# Designing a nanobody against a DUF6974 protein

Our target was a DUF6974 domain-containing protein from Alphaproteobacteria.

Target sequence: MLVNFTSGVFRSEKEMELYQFRWSQVRDKYLPLLREQGLVRYAGMKIWNKHGKTQMGWLFEYSDPEAYKRCQSIFKEIEADMGDLELQLTAYRGVVIEDYDWKS

Starting nanobody, numbered sequentially along the chain: QVQLQESGGGLVQAGSSLRLACAATGSLVNIIYMGWYRQAPGKQRGMVAIIFSDGSTKYADSVKGRFTISRDNAKNTVYLQMNSLKPEDTATYYCHARQRIYYGDDSTILSYWGQGTQVTVSS

Modelled complex:
Amino acid sequence: MLVNFTSGVFRSEKEMELYQFRWSQVRDKYLPLLREQGLVRYAGMKIWNKHGKTQMGWLFEYSDPEAYKRCQSIFKEIEADMGDLELQLTAYRGVVIEDYDWKS
Amino acid sequence: QVQLQESGGGLVQAGSSLRLACAATGSLVNIIYMGWYRQAPGKQRGMVAIIFSDGSTKYADSVKGRFTISRDNAKNTVYLQMNSLKPEDTATYYCHARQRIYYGDDSTILSYWGQGTQVTVSS
């Protein structure tokens, strides 16, 4: 299993909120497509502990590295739908070496 | 920095065709896509057509089958062929480019806009 965590820093709270709103309008179209290609978990978050920044994080868990590759064309379509919003991206990718899942 | 210059707008009758052009200059590294957005009075700016760096395209449903986006890599120019124009196509059309700038594993996504060109379709 491969995990990608990406953070995005926005120019303002309003632009971050608009990005999240646009995602909420299209996610029902794209999440099933990503799942079909091997995305097994998605979590979006507002990052609260980075002072002076308006920041979101996105956690993606893939069944394998080929699933990550297959999803990239779908993310290209998502990026087109997110429009003109500017952000700074930092991405971390790793292979899972320990995995514990306690429901809720 | 990317600069975008548009041309080809105008006033035409319904059913006519127009061709928009957008010339890109500056630092054209890692362009995610180029394309066209439009904004009618009282409406939000919306995607019309985009062409990705790999040549794949995406269209708004309202223009599919009537509009065609294309690219001339030698001129760094993107074209929008608009056929069978309708009064509801009346808008300011903006050229748009989206670029990713890398700093090692980090990146910044930037957006660039042309000045806009008016397309008016009379009934």

Every structure and binding outcome you will meet here was computed rather than measured.

## R98K

We began with R98K in the nanobody's CDR3, and predicted affinity increased. The starting design had no reliable docked structure, but now the lysine lay against the target's E79, formed a salt bridge with it, and hydrogen-bonded to the backbone of E79 and G83. Both side chains are positive, so perhaps lysine's compact tip simply fitted better. This became the baseline.

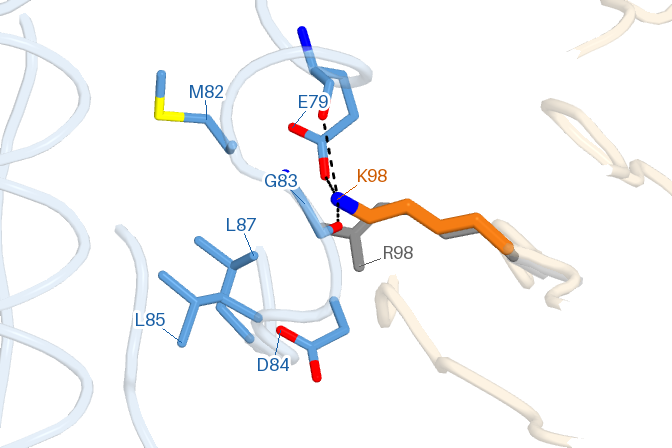
R98K near target E79, G83 and L85, with the old side chain gray, the new one orange and target residues blue. In every panel, a dashed line is a polar contact in that particular model; some don't hold up in repeat predictions, and the text doesn't count them.

## K58F and T108I

Next came K58F in CDR2 with T108I in CDR3, a far poorer predicted binder that could not be placed reliably on the target. K58 had formed a salt bridge with target D81, despite the like charge of target K29 nearby, while T108 had only grazed L87 and Q88. Losing that charge pair was a plausible cause, though either mutation could have contributed.

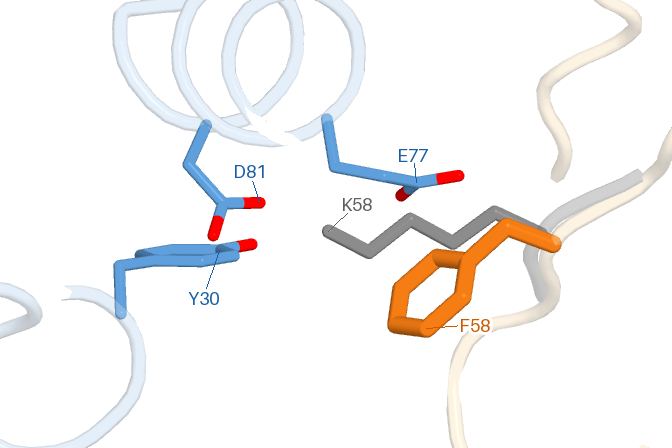
K58F near target Y30, E77 and D81, with the variant overlaid on the earlier pose.

## I50R and R100P

With I50R in CDR2 and R100P in CDR3, predicted affinity decreased sharply and the docking became uncertain. The old residues had merely brushed the target's A80 and L89, respectively, so lost contacts explained little. Arginine may have crowded the interface, or proline may have distorted the loop.

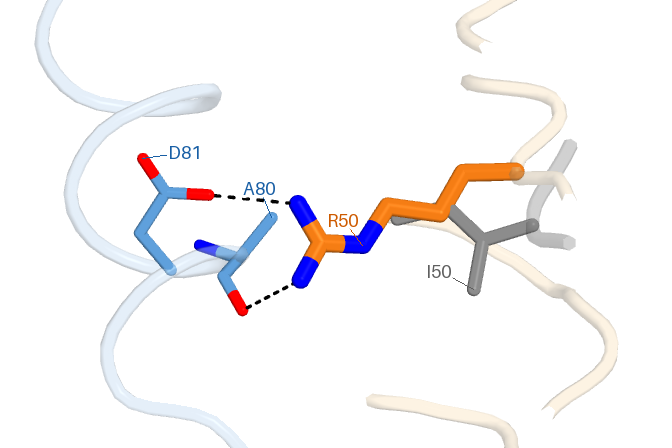
I50R near target A80 and D81.

## D106E and S107I

The predicted effect of D106E and S107I, both in CDR3, was negative, again without a trustworthy complex. D106 had rested against target T90 and hydrogen-bonded to it, while S107 had paired backbone to backbone with target L89. Larger side chains might have disturbed that strand-like pairing. We stayed with R98K alone.

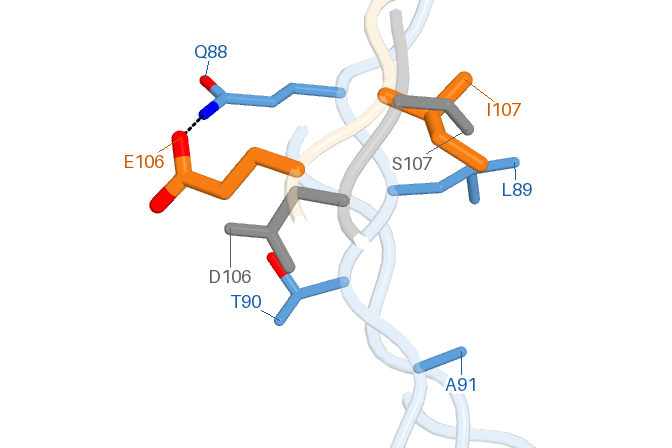
D106E and S107I beside target Q88, L89, T90 and A91.

## I32L

In CDR1, I32L left predicted affinity essentially unchanged. Leucine, like isoleucine, only skimmed the target's E79, as you might expect for a conservative swap at the margin. Elsewhere, nanobody S56 gained a hydrogen bond to target K76, and S111 lost its packing on target E86. The baseline kept isoleucine.

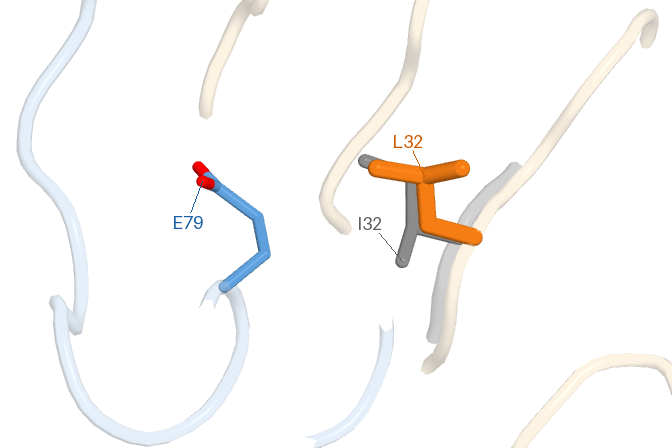
I32L near target E79.

## K58F and S107R

Pairing K58F with S107R gave a much poorer predicted binder, with no dependable binding arrangement. Phenylalanine could not replace the salt bridge to target D81, and arginine added bulk where serine had paired with the backbone of target L89. K58F had now appeared in two large predicted losses, though never alone.

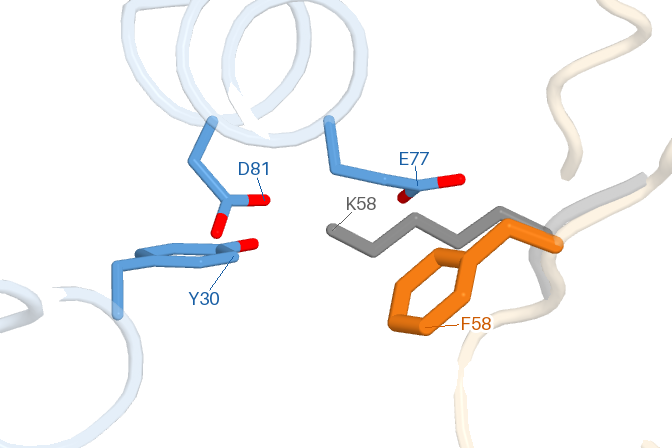
K58F, superimposed on the earlier design's pose, beside target Y30, E77 and D81.

## K58R and D106V

When K58R was combined with D106V, predicted affinity increased greatly. Arginine kept the salt bridge to target D81, added one to E77, and hydrogen-bonded to Y30 and the E77 backbone. Its broad charged tip can serve several partners at once.

Valine gave up the hydrogen bond to target T90 but packed against both Q88 and T90, and its branched shape generally suits a strand. Framework W113 also gained a hydrogen bond to target D84. We could not divide the credit, and both mutations entered the baseline.

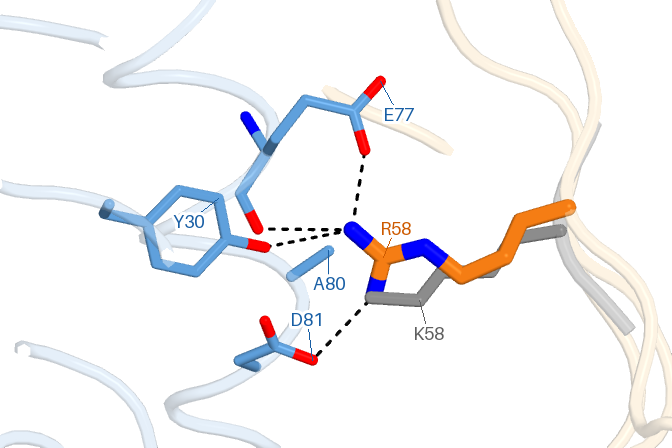
K58R among target Y30, E77, A80 and D81.

## S107R

On its own, S107R had a strongly negative predicted effect. Arginine preserved the backbone bond to target L89 and even packed against that residue. Nanobody R100 gained a salt bridge to target E79, and T108 settled against Q88. But K98 lost its own E79 salt bridge, and V106 came away from T90. The bulky side chain seemed to rearrange CDR3 at the expense of more valuable contacts.

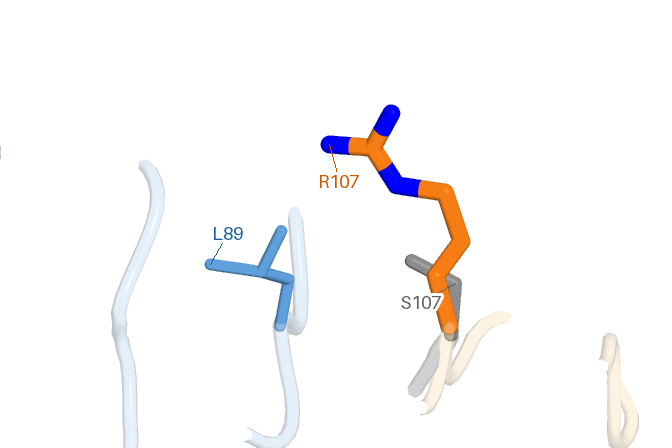
S107R beside target L89.

## R100F and L110V

Two CDR3 mutations, R100F and L110V, made a far poorer predicted binder. Phenylalanine packed against target L89, which arginine had only grazed, and position 110 remained marginal to target E86. Nanobody I32 gained packing on target K76, but V106 lost T90 and W113 lost its hydrogen bond to D84. Local contacts did not explain the drop; a shift in the loop might have.

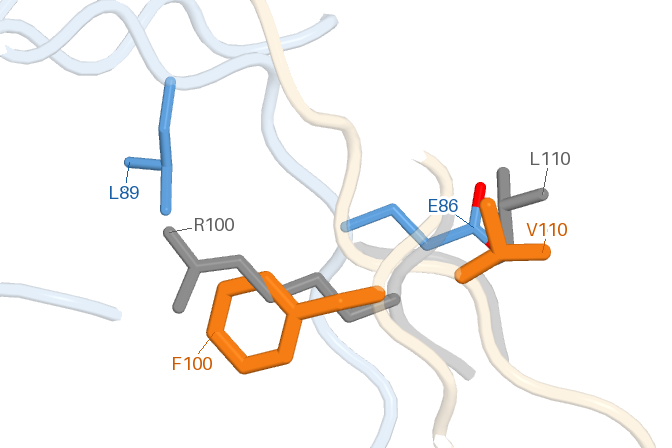
R100F and L110V near target E86 and L89.

## K98W

Predicted affinity decreased steeply with K98W, and the nanobody no longer docked convincingly. Tryptophan is bulky and neutral, so it could not reproduce lysine's salt bridge to target E79, and it probably fitted poorly against the E79 and G83 backbone. Together with the starting arginine, this suggested that both charge and shape mattered here.

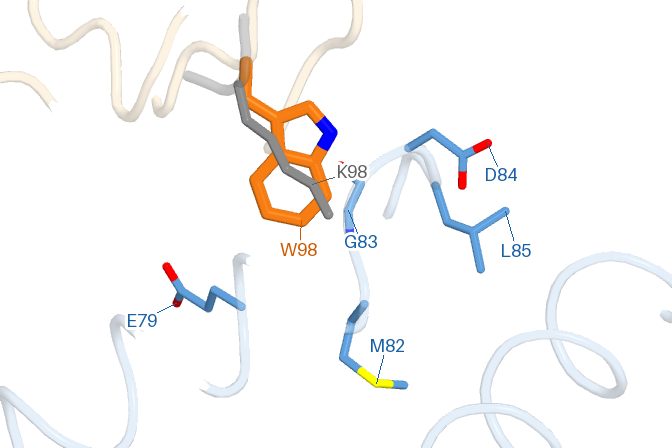
K98W near target E79, G83 and D84.

## Y33F and D105N

Y33F in CDR1 and D105N in CDR3 together gave a better predicted binder. Phenylalanine covered target A80 just as tyrosine had. Asparagine kept the backbone pairing with target A91 and added a side-chain hydrogen bond to that backbone, using an amide donor that aspartate lacks. Nanobody I32 also packed against target K76, and S53 hydrogen-bonded to it. Either mutation could have driven the gain, and both joined the baseline.

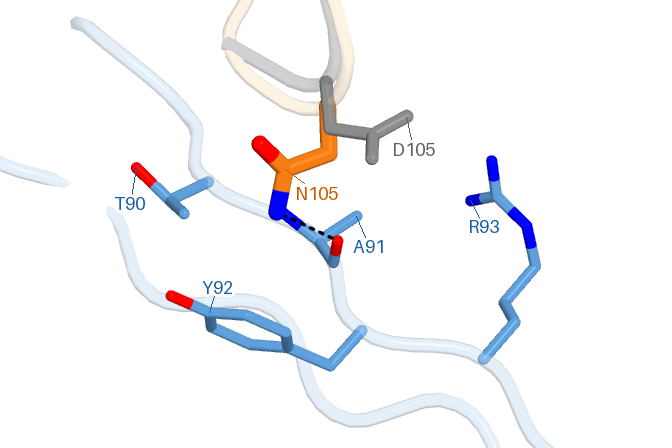
D105N beside target T90, A91, Y92 and R93.

## R58K

Reverting R58K decreased predicted affinity. Lysine retained the salt bridge to target D81, but lost the hydrogen bonds to Y30 and the E77 backbone and sat near the positive K29. Nanobody I32 and S53 also let go of target K76. This single mutation isolated arginine's advantage, which apparently went beyond charge, and arginine stayed.

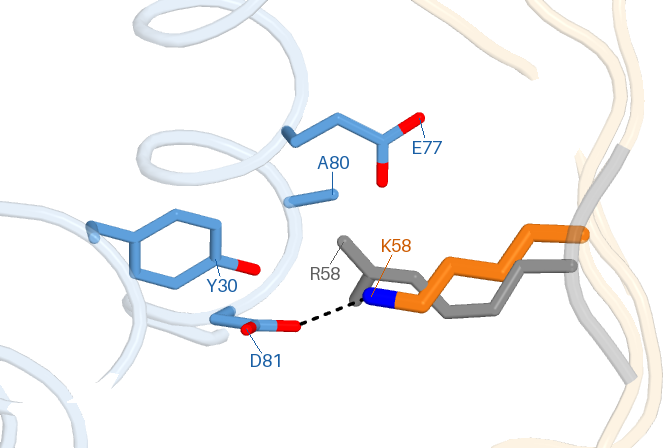
R58K near target Y30, E77, A80 and D81.

## H96N

At the base of CDR3, H96N had a negative predicted effect. Histidine had leaned against the target's D84, whereas asparagine found no lasting contact. The smaller side chain probably could not supply the surface that the ring had offered.

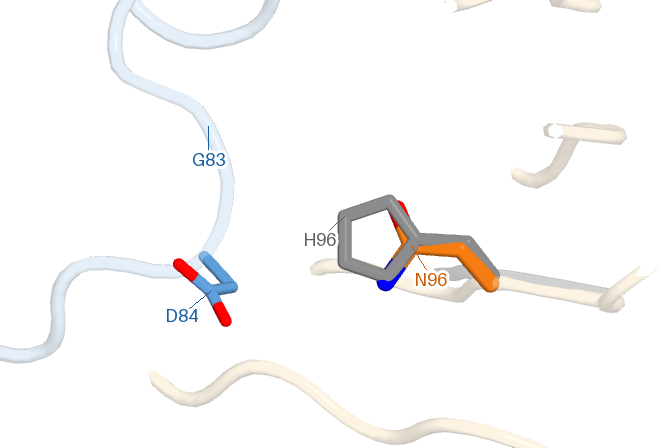
H96N near target G83 and D84.

## N105D and I109L

For N105D with I109L, both in CDR3, predicted affinity decreased substantially. Aspartate lost the hydrogen bonds to target A91 and only brushed that strand. Leucine preserved isoleucine's packing on target E79, L87 and L89, and its backbone bond to L87. Nanobody D54 gained a salt bridge to target K76, but S53 lost its bond there, as did K98 with the E79 backbone. The contacts pointed toward position 105, without clearing leucine.

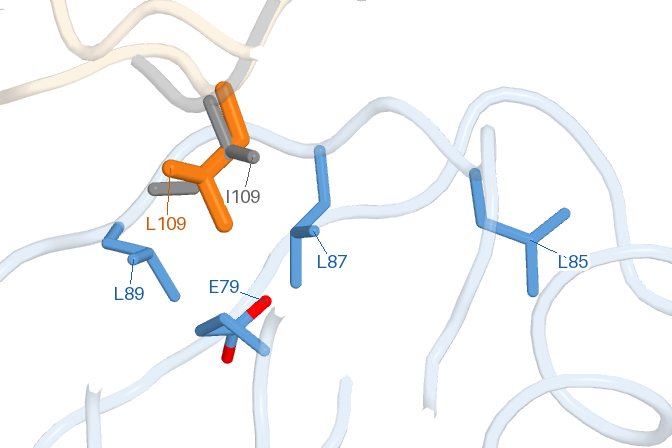
I109L among target E79, L85, L87 and L89.

## D54Y

D54Y in CDR2 was about neutral for predicted affinity. Aspartate had made no persistent contact, whereas tyrosine lay across the target's S73, K76 and E77 and hydrogen-bonded to E77 and the S73 backbone. Those new contacts did not explain the flat outcome, and the baseline kept aspartate.

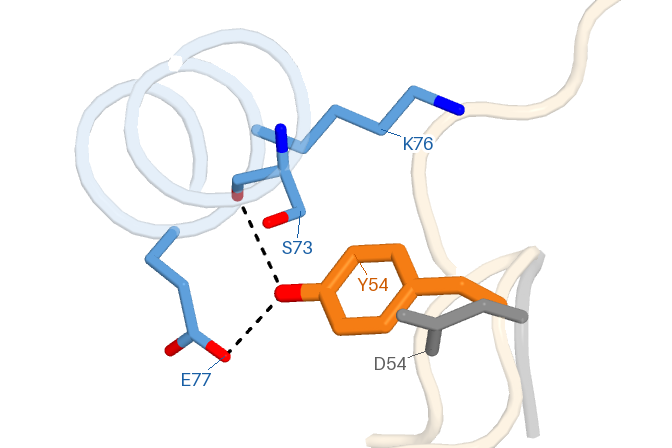
D54Y beside target S73, K76 and E77.

## R58Q and S111G

R58Q with S111G produced a much poorer predicted binder. Neutral glutamine lost the bonds to target Y30, E77 and D81, leaving only a faint touch on E77. Glycine, in CDR3, kept the backbone bond to target E86 but lost serine's packing and hydrogen bond at D84. Nanobody I32, F52 and S53 also lost contacts with the target's helix, although D54 gained a salt bridge to K76. Both mutations removed plausible anchors, so we could not blame just one.

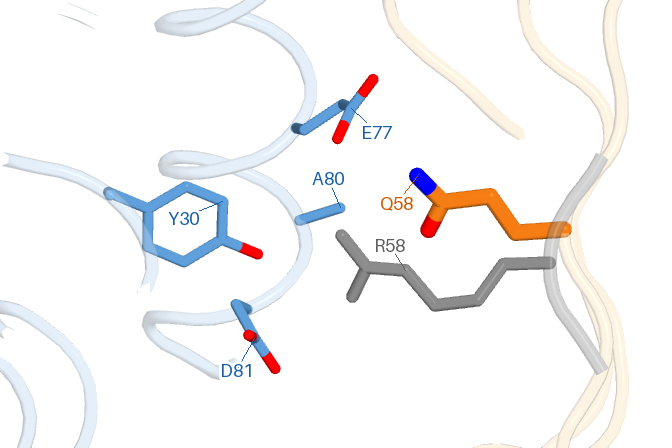
R58Q near target Y30, E77, A80 and D81.

## What this target wants from a binder

The best design carried Y33F, K58R, R98K, D105N and D106V. It was a far better predicted binder than the start, with a confidently modelled interface.

Its sequence was: QVQLQESGGGLVQAGSSLRLACAATGSLVNIIFMGWYRQAPGKQRGMVAIIFSDGSTRYADSVKGRFTISRDNAKNTVYLQMNSLKPEDTATYYCHAKQRIYYGNVSTILSYWGQGTQVTVSS

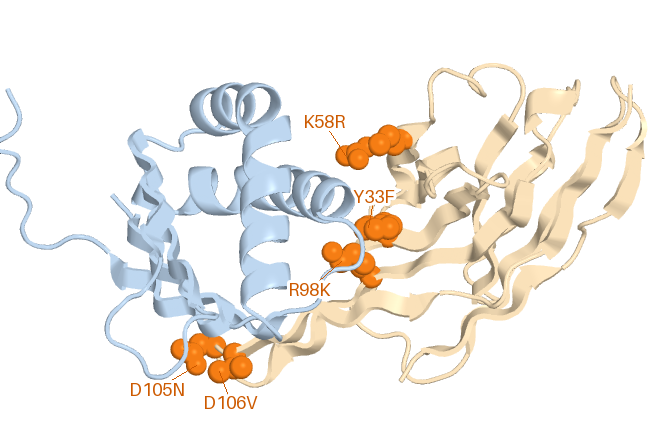
The whole final complex, with the target pale blue, the nanobody pale orange and side chains changed from the start as orange spheres.

So what should you take away? The predictions favored two positive anchors on the target's acidic helix, each with its own shape: lysine at nanobody position 98 for E79 and the nearby backbone, and arginine at 58 for D81, E77 and Y30. Between them, nanobody F33 and F52 covered target A80, while I32 and S53 met K76.

They also favored a CDR3 paired along the target's strand, with N105, S107 and I109 bonding to the backbone of A91, L89 and L87. The best design offered an amide at 105, a branched hydrophobic residue at 106 and 109, and a small side chain at 107. Nanobody H96, S111 and W113 gathered around target D84.

The predictions argued against neutral replacements at 58 or 98, bulk at 107 and a smaller residue at 96. Designs altering R100 also fared poorly, though always with a second mutation. And extra contacts, such as those from tyrosine at 54, did not by themselves increase predicted affinity.